# Reading a nanobody interface, one step at a time

The surface this nanobody covers is a largely nonpolar patch of helix, strand and loop, dotted with charged side chains. It belongs to immunity protein 35 of a polymorphic toxin system from Pseudonocardia, and the sequence shown may be a single domain.

Target: MSRTEVRRDDGELIGFVEPAPDGGGWRALAVFGAELATAPDRDSAIAEVRAAGLGVLAERWWYRDGEEWLPAAILEAAPGRVVAVVGDAAQFVGVIGNPDVAIPLTLTGPDAAALRRRAV

Starting nanobody: QVQLVESGGGSVQPGGSLRLSCVVSGYGFYIVAAGWFRQVPGKGLEWVSGIWWNIELTYYADSVKGRFTISQDNAKNTVYLQMNSLKPEDTAMYYCAARIFTDGSLRAFDYWGKGTQVTVSS

In silico complex, binder last:
């Protein structure tokens, strides 16, 4: 399945689009591969990525840990990789200036793609 | 360039109140979280309070719970610290800090203000 890069006018990579696996449209993806939205066609999916932009990195995300969803805060993103603080530590200001209370995870490939903007 | 500027410090008597403000200015930024720290002369930096931006989640050090309230105004990119029932032990330089993604970056960095002095004395 072939992904198409989506870039801002200044050339900055902001995400990807790809055909939905079930053939029912297109997926808009964040830089690290997590789903932003679905859309009926490629141009609509591109518009979703552009609307989300890079500001989506500063939002609250959710990490699936077994049967539960934990809040997650993104610290760094790249294609197929994201560094995040998850769970109760993501809720502490210790992420700012206090590394002893924050234990970041590096998520790659499918694990990075599994982050969600909403708890399901 | 992103800058953090604190204001609202000053001198008050024990039991008094002050409200600190921290304005995040610049362009092309997205705030993840913000907080307040303080430094008492002769001691290290102490975390006071924190808030997740755009999420109503707030946190406090035990020493200030019930007396201090952190809040935000998203439209003004401003974080506040309302300090009530102030004690001489609250005397310190207060610093604002924020974790911020800037335009063109896929990595968050921490930014700090220069501080505002709070003095609580008889």
């Amino acid at each position: 399945m072939s992904r198409t890069e989506v870039r801002r006018d200044d050339g900055e990579l902001i995400g990807f689009v790809e055909p939905a696996p079930d053939g029912g449209g297109w997926r808009a993806l964040a830089v690290f591969g997590a789903e932003l939205a679905t859309a009926p066609d490629r141009d609509s999916a591109i518009a979703e990525v552009r609307a989300a932009g890079l500001g989506v990195l500063a939002e609250r995300w959710w990490y699936r840990d077994g049967e539960e969803w934990l809040p997650a805060a993104i610290l760094e993103a790249a294609p197929g990789r994201v560094v995040a603080v998850v769970g109760d530590a993501a809720q502490f200001v210790g992420v700012i200036g206090n590394p002893d209370v924050a234990i970041p995870l590096t998520l790659t490939g499918p694990d990075a793609a599994a982050l969600r903007r909403r708890a399901v | 360039q992103v800058q953090l500027v604190e204001s609202g410090g000053g001198s008050v008597q024990p039991g008094g109140s002050l409200r600190l403000s921290c304005v995040v200015s610049g362009y092309g930024f997205y705030i993840v979280a913000a907080g307040w720290f303080r430094q008492v002369p002769g001691k290290g930096l102490e975390w006071v309070s924190g808030i997740w931006w755009n999420i109503e989640l707030t946190y406090y050090a035990d020493s200030v719970k019930g007396r201090f309230t952190i809040s935000q105004d998203n439209a003004k990119n401003t974080v506040y610290l309302q300090m009530n029932s102030l004690k001489p032990e609250d005397t310190a330089m207060y610093y604002c800090a924020a974790r911020i993604f800037t335009d063109g970056s896929l990595r968050a960095f921490d930014y700090w203000g220069k501080g505002t002095q709070v003095t609580v004395s008889s």

All structures and outcomes here are computed, with no binding measurements behind them. Numbering runs sequentially along each chain rather than following an antibody scheme. Each step makes substitutions in the reference, the best binder so far.

## Step 1: Y59L/F101L

The modeled complex suggests that Y59L/F101L loosens binding relative to the reference. In CDR2, Leu59 meets target Ala89 and Val93, where tyrosine had no steady partner. In CDR3, Phe101 spanned target Leu57, Ala58, Ile74 and Leu75, but leucine keeps only Leu57. Either substitution could be responsible.

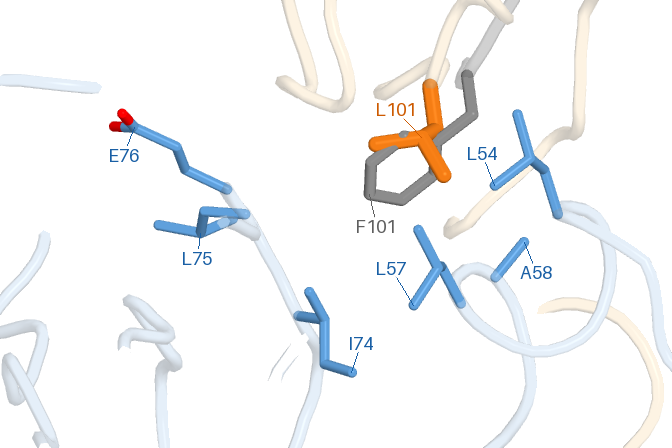
F101L beside target Leu57, Ala58, Ile74 and Leu75, with the old side chain gray, the new one orange and target residues blue. These views use one predicted model apiece and draw its polar contacts as dashes; only those that persist from model to model count as bonds in the text.

## Step 2: G35K/L106F

The prediction for G35K/L106F is that binding goes down. Lys35 in CDR1 gains a hydrogen bond to the backbone of target Ile96. Phe106 in CDR3 keeps leucine's contacts and adds target Leu13 and Val31. These gains do not explain the decline, though burying lysine's charge may be costly.

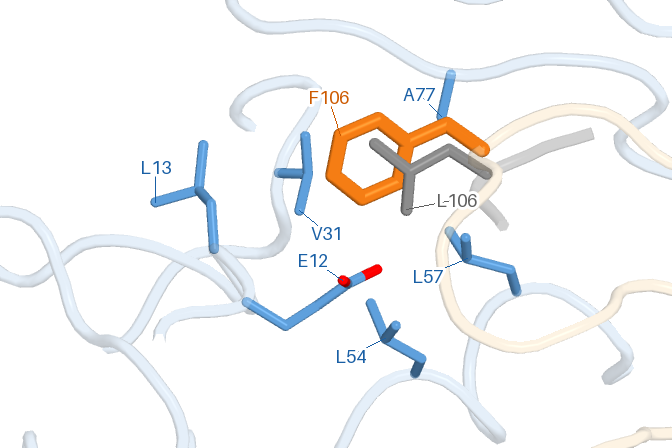
L106F among target Leu13, Val31, Leu54 and Ala77.

## Step 3: G104D

Against the reference, G104D is predicted to be about equivalent. Gly104 in CDR3 only grazes target Arg8 and Glu12, and aspartate grazes just Glu12. The new charge finds no partner, and glycine stays.

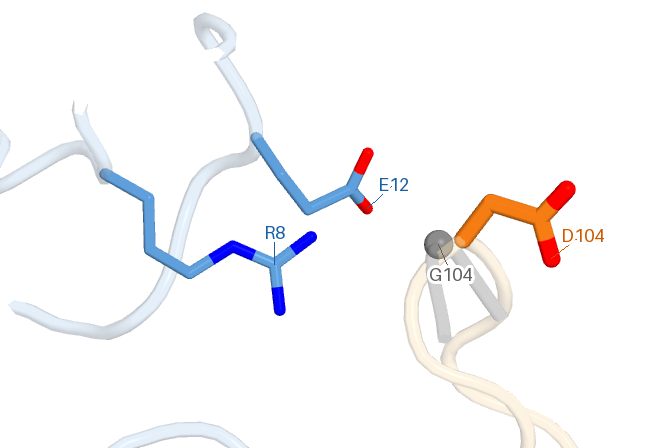
G104D near target Arg8 and Glu12.

## Step 4: Y59H

Swap in Y59H and the binder is expected to bind much like the reference. Neither ring holds a steady target contact in this pose, so there is probably little to gain or lose. Tyrosine stays.

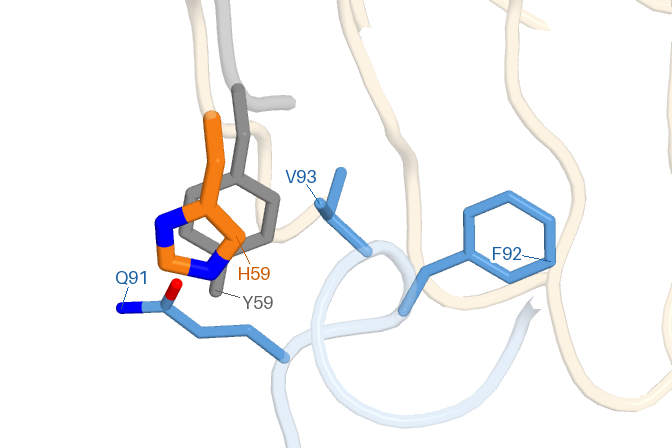
Y59H near target Gln91, Phe92 and Val93.

## Step 5: F101P

With F101P installed, the binder is predicted to be far inferior. No reliable pose emerges, so the new contacts are unknown. Proline removes a large nonpolar side chain and restricts the backbone, which may distort CDR3.

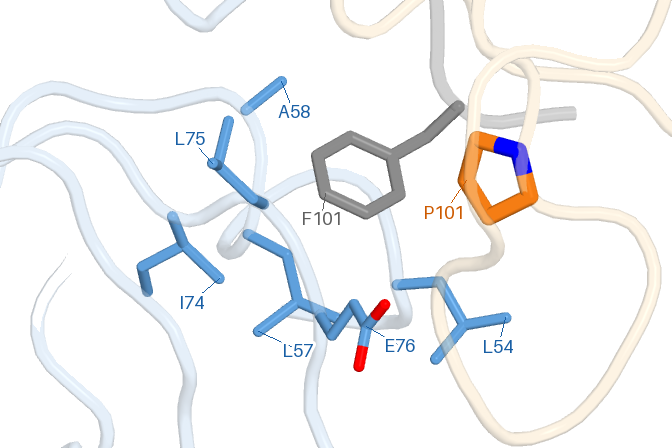
F101P with target Leu57, Ala58, Ile74 and Leu75.

## Step 6: L106G

Modeling suggests that L106G greatly loosens binding. The backbone hydrogen bond to target Ala77 survives, but leucine's packing against target Leu54 and Ala77 disappears. That bond alone seems insufficient, and glycine may also make the loop floppier.

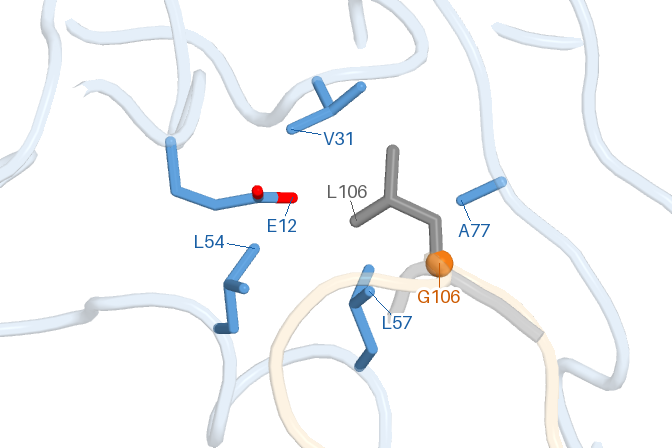
L106G beside target Leu54 and Ala77.

## Step 7: I55E

For I55E, predicted binding is up. Ile55 in CDR2 rests against target Arg60. Glutamate preserves that packing and adds a salt bridge, the likely source of the gain. This design becomes the reference.

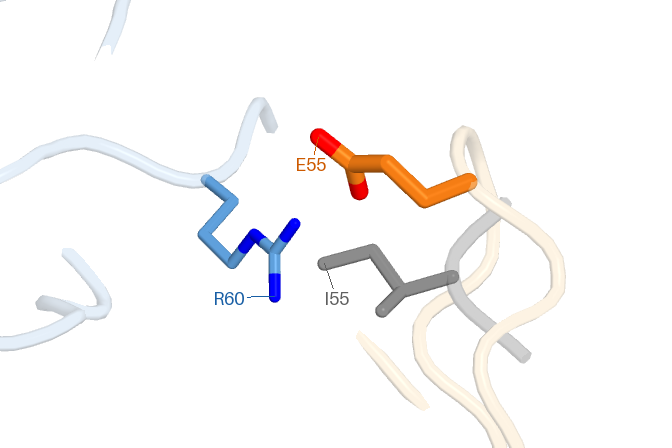
I55E beside target Arg60.

## Step 8: R99D

Compared with the reference, R99D is computed to bind far more weakly. Arg99 in CDR3 lies against target Leu75 and Ile96, whereas the shorter aspartate keeps only Ile96. Framework Phe37 also loses target Ile96. A carboxylate probably suits these nonpolar surroundings worse than arginine's long hydrocarbon stem.

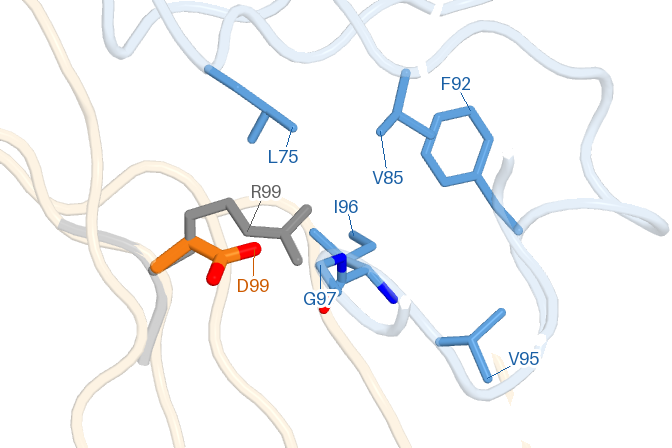
R99D near target Leu75 and Ile96.

## Step 9: R99I/D103W

Introduce R99I/D103W and the binder ends up weaker in the model. Ile99 gives up target Leu75 but nestles against Phe92, Val93 and Ile96. Trp103 forfeits aspartate's salt bridge to target Arg8 and finds no lasting contact, while binder Arg107 loses its bridge to target Glu76. The lost charge pairs may outweigh the new packing.

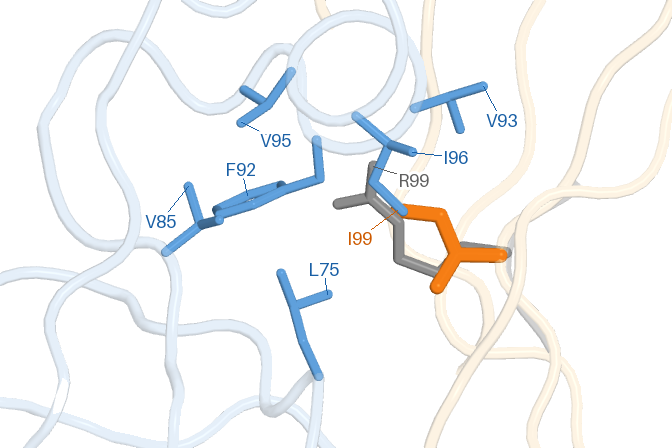
R99I among target Leu75, Phe92, Val93 and Ile96.

## Step 10: A34L/L106I

With A34L/L106I in place, the binder is expected to be inferior. Position 34 in CDR1 still only brushes the target. Ile106 retains the backbone bond to target Ala77 but trades Leu54 for Ala78, and binder Ala108 stops packing against target Leu75. Isoleucine's branching may fit less well, though it is not tested alone.

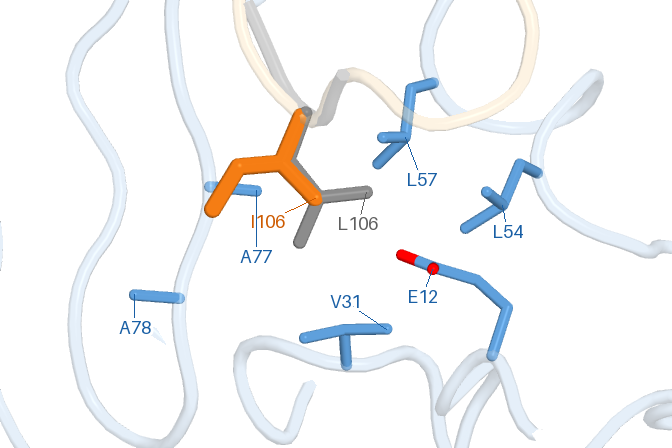
L106I near target Leu54, Ala77 and Ala78.

## Step 11: V32Y/G50W

The modeled complex suggests that V32Y/G50W loosens binding sharply. Tyr32 in CDR1 keeps valine's contact with target Ala58, reaches Ala73 and hydrogen-bonds to the Ile74 backbone. Trp50 in CDR2 meets target Gln91, Phe92 and Val93, where glycine hardly touched. Yet the binder moves and its Trp47 loses target Val93, so the added bulk may be displacing it.

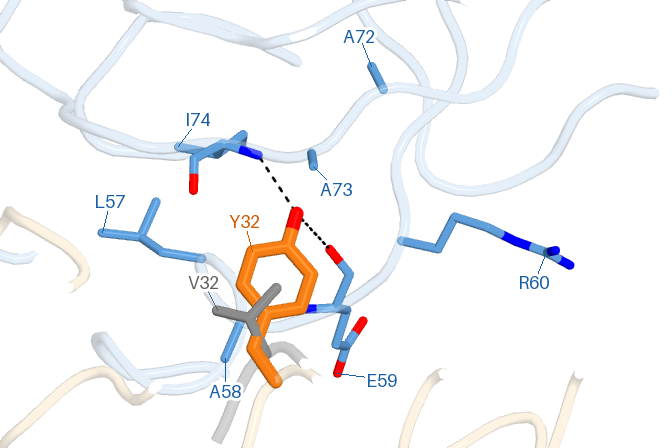
V32Y beside target Ala58, Ala73 and Ile74.

## Step 12: Y30H/G50E

The forecast for Y30H/G50E is that binding falls steeply. Tyr30 in CDR1 covered target Leu54 and Gly55, but in a shifted pose histidine merely skims Arg8 and Asp10. Glu50 brings an unpaired charge near target Val93 and Gly94. Both changes could contribute.

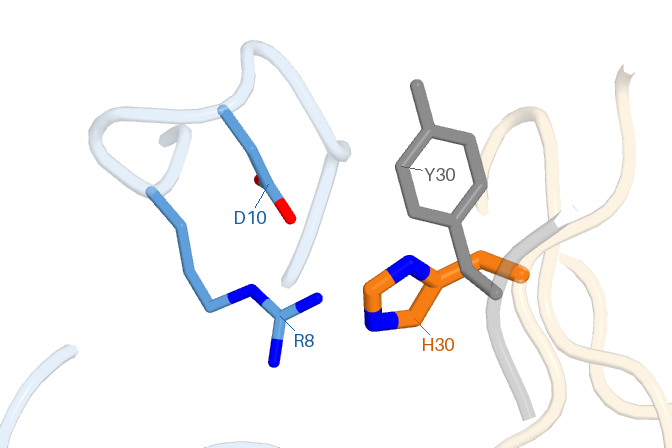
Y30H near target Arg8 and Asp10, with the old binder laid onto the new pose.

## Step 13: R99I/F101L

Against the reference, R99I/F101L is predicted to be stronger. Ile99 leaves target Leu75 and contacts Ala89, Val93 and Ile96, while Leu101 keeps only target Leu57. The binder resettles: its Ala33 gains target Ala89, Phe37 moves from Ile96 to Val93, and Trp47 from Val93 to Gln91.

Each substitution appeared earlier in a losing pair, so context matters. Perhaps the smaller residue at 101 lets isoleucine settle into its nonpolar site, but neither is tested alone. Both join Glu55 in the new reference.

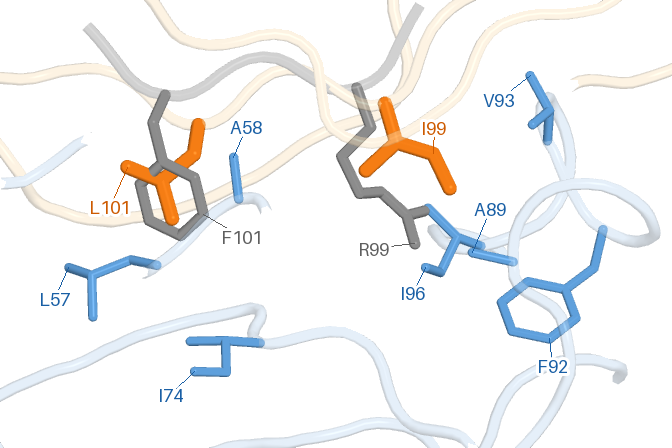
R99I/F101L among target Leu57, Ala89, Val93 and Ile96.

## Step 14: E55I

Swap in E55I and the binder ends up far weaker by prediction. Isoleucine still touches target Arg60 but cannot form the salt bridge. The pose shifts, undoing the recent contacts of binder Ala33, Phe37 and Trp47. This reversal suggests that the charge pair helps anchor the new arrangement.

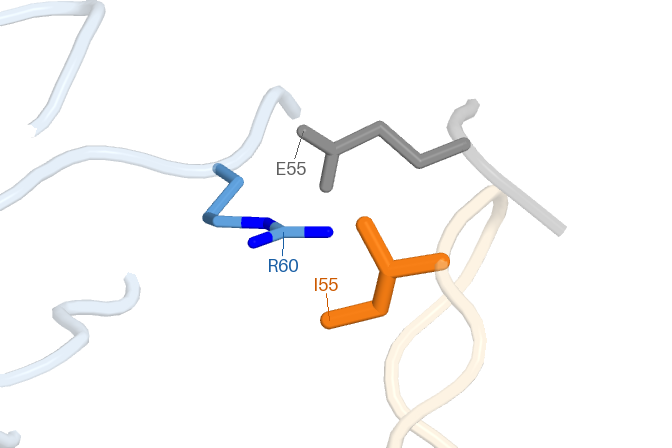
E55I beside target Arg60.

## Step 15: I99G/L106Y

Carrying I99G/L106Y, the binder is modeled as far inferior. Gly99 abandons target Ala89 and Val93 and scarcely reaches Ile96. Tyr106 keeps the backbone bond to target Ala77 but loses leucine's packing on Leu54 and Leu57. The binder shifts, plausibly because both nonpolar footholds go at once.

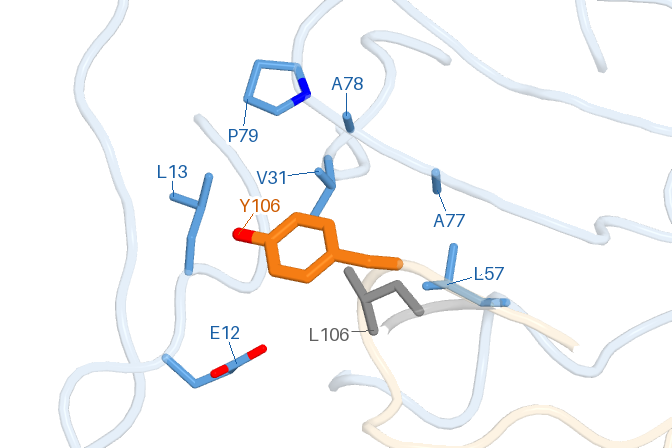
L106Y near target Leu57 and Ala77.

## Step 16: A98L/R107I

Modeling indicates that A98L/R107I greatly loosens binding. Both lie in CDR3, where Ala98 just brushed target Val93 and Arg107 formed a salt bridge with target Glu76. Isoleucine cannot supply that charge, and leucine may crowd the loop's base, but without a dependable pose the cause remains uncertain.

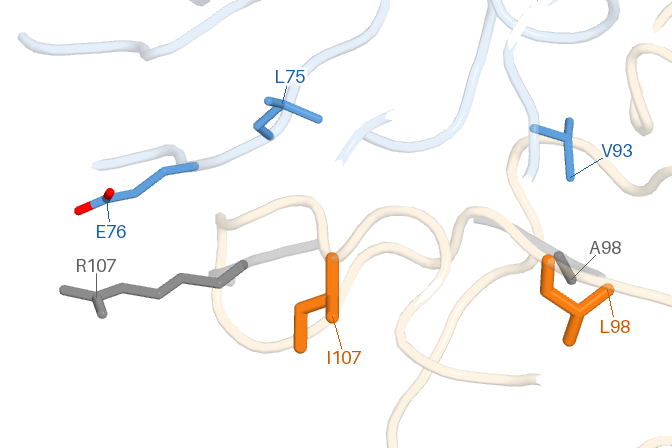
A98L/R107I near target Leu75, Glu76 and Val93, with the variant laid onto the earlier design's pose.

## Step 17: G50W/L57V

For G50W/L57V, predicted binding is sharply down. Both CDR2 positions previously made only glancing contact. Trp50 now presses against target Ala89 and Phe92, and Val57 against target Arg60. The pose changes, and binder Ala33, Trp47 and Trp52 lose target Ala89, Gln91 and Asp88, respectively. As in step 11, tryptophan may be too large.

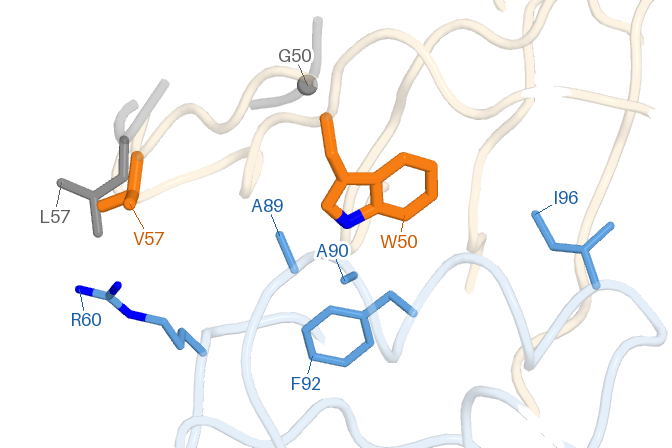
G50W/L57V near target Arg60, Ala89 and Phe92.

## The resulting design

The best design comes from step 13 and carries I55E/R99I/F101L. It is predicted to bind far better than the starting nanobody, with a confidently modeled interface.

Final nanobody: QVQLVESGGGSVQPGGSLRLSCVVSGYGFYIVAAGWFRQVPGKGLEWVSGIWWNEELTYYADSVKGRFTISQDNAKNTVYLQMNSLKPEDTAMYYCAAIILTDGSLRAFDYWGKGTQVTVSS

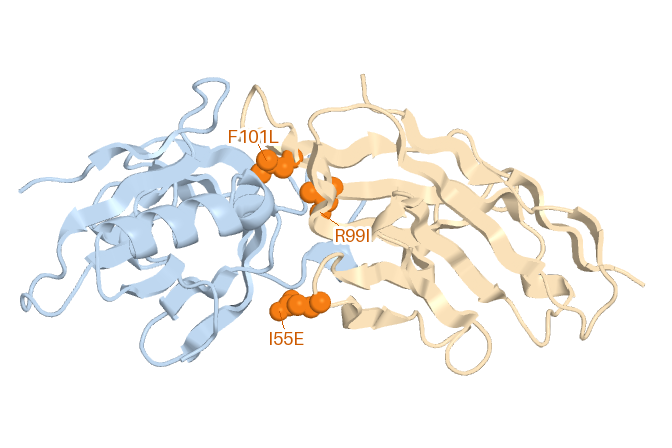
The whole final complex, with the target pale blue, the binder pale orange and side chains that differ from the start as orange spheres.

## What this target wants

The predictions favor nonpolar packing supported by matched charges. The clearest preference is glutamate at binder position 55, facing target Arg60, supported by substitutions in both directions. Binder Asp103 and Arg107 pair with target Arg8 and Glu76 and appear worth keeping, though neither was changed alone.

In CDR3, the models favor Ile99 against target Ala89, Val93 and Ile96, together with Leu101 against target Leu57. Leucine at 106 covers target Leu54 and Leu57, and no design replacing it did as well. The backbones of binder residues 106 and 108 hydrogen-bond to target Ala77 and Leu75.

Around this core, binder Tyr30 covers target Leu54 and Gly55, Trp52 and Tyr59 hydrogen-bond to target Asp88, and Asp110 bonds to the target backbone from Gly94 to Gly97. Position 59 can thus matter in the final pose despite seeming idle at first.

The predictions argue against aspartate at 99, proline at 101 and glycine at 106, and more tentatively against bulk or charge at 50, tested only in pairs. Extra contacts alone are a poor guide: the favored design keeps its salt bridges while its nonpolar side chains fit together.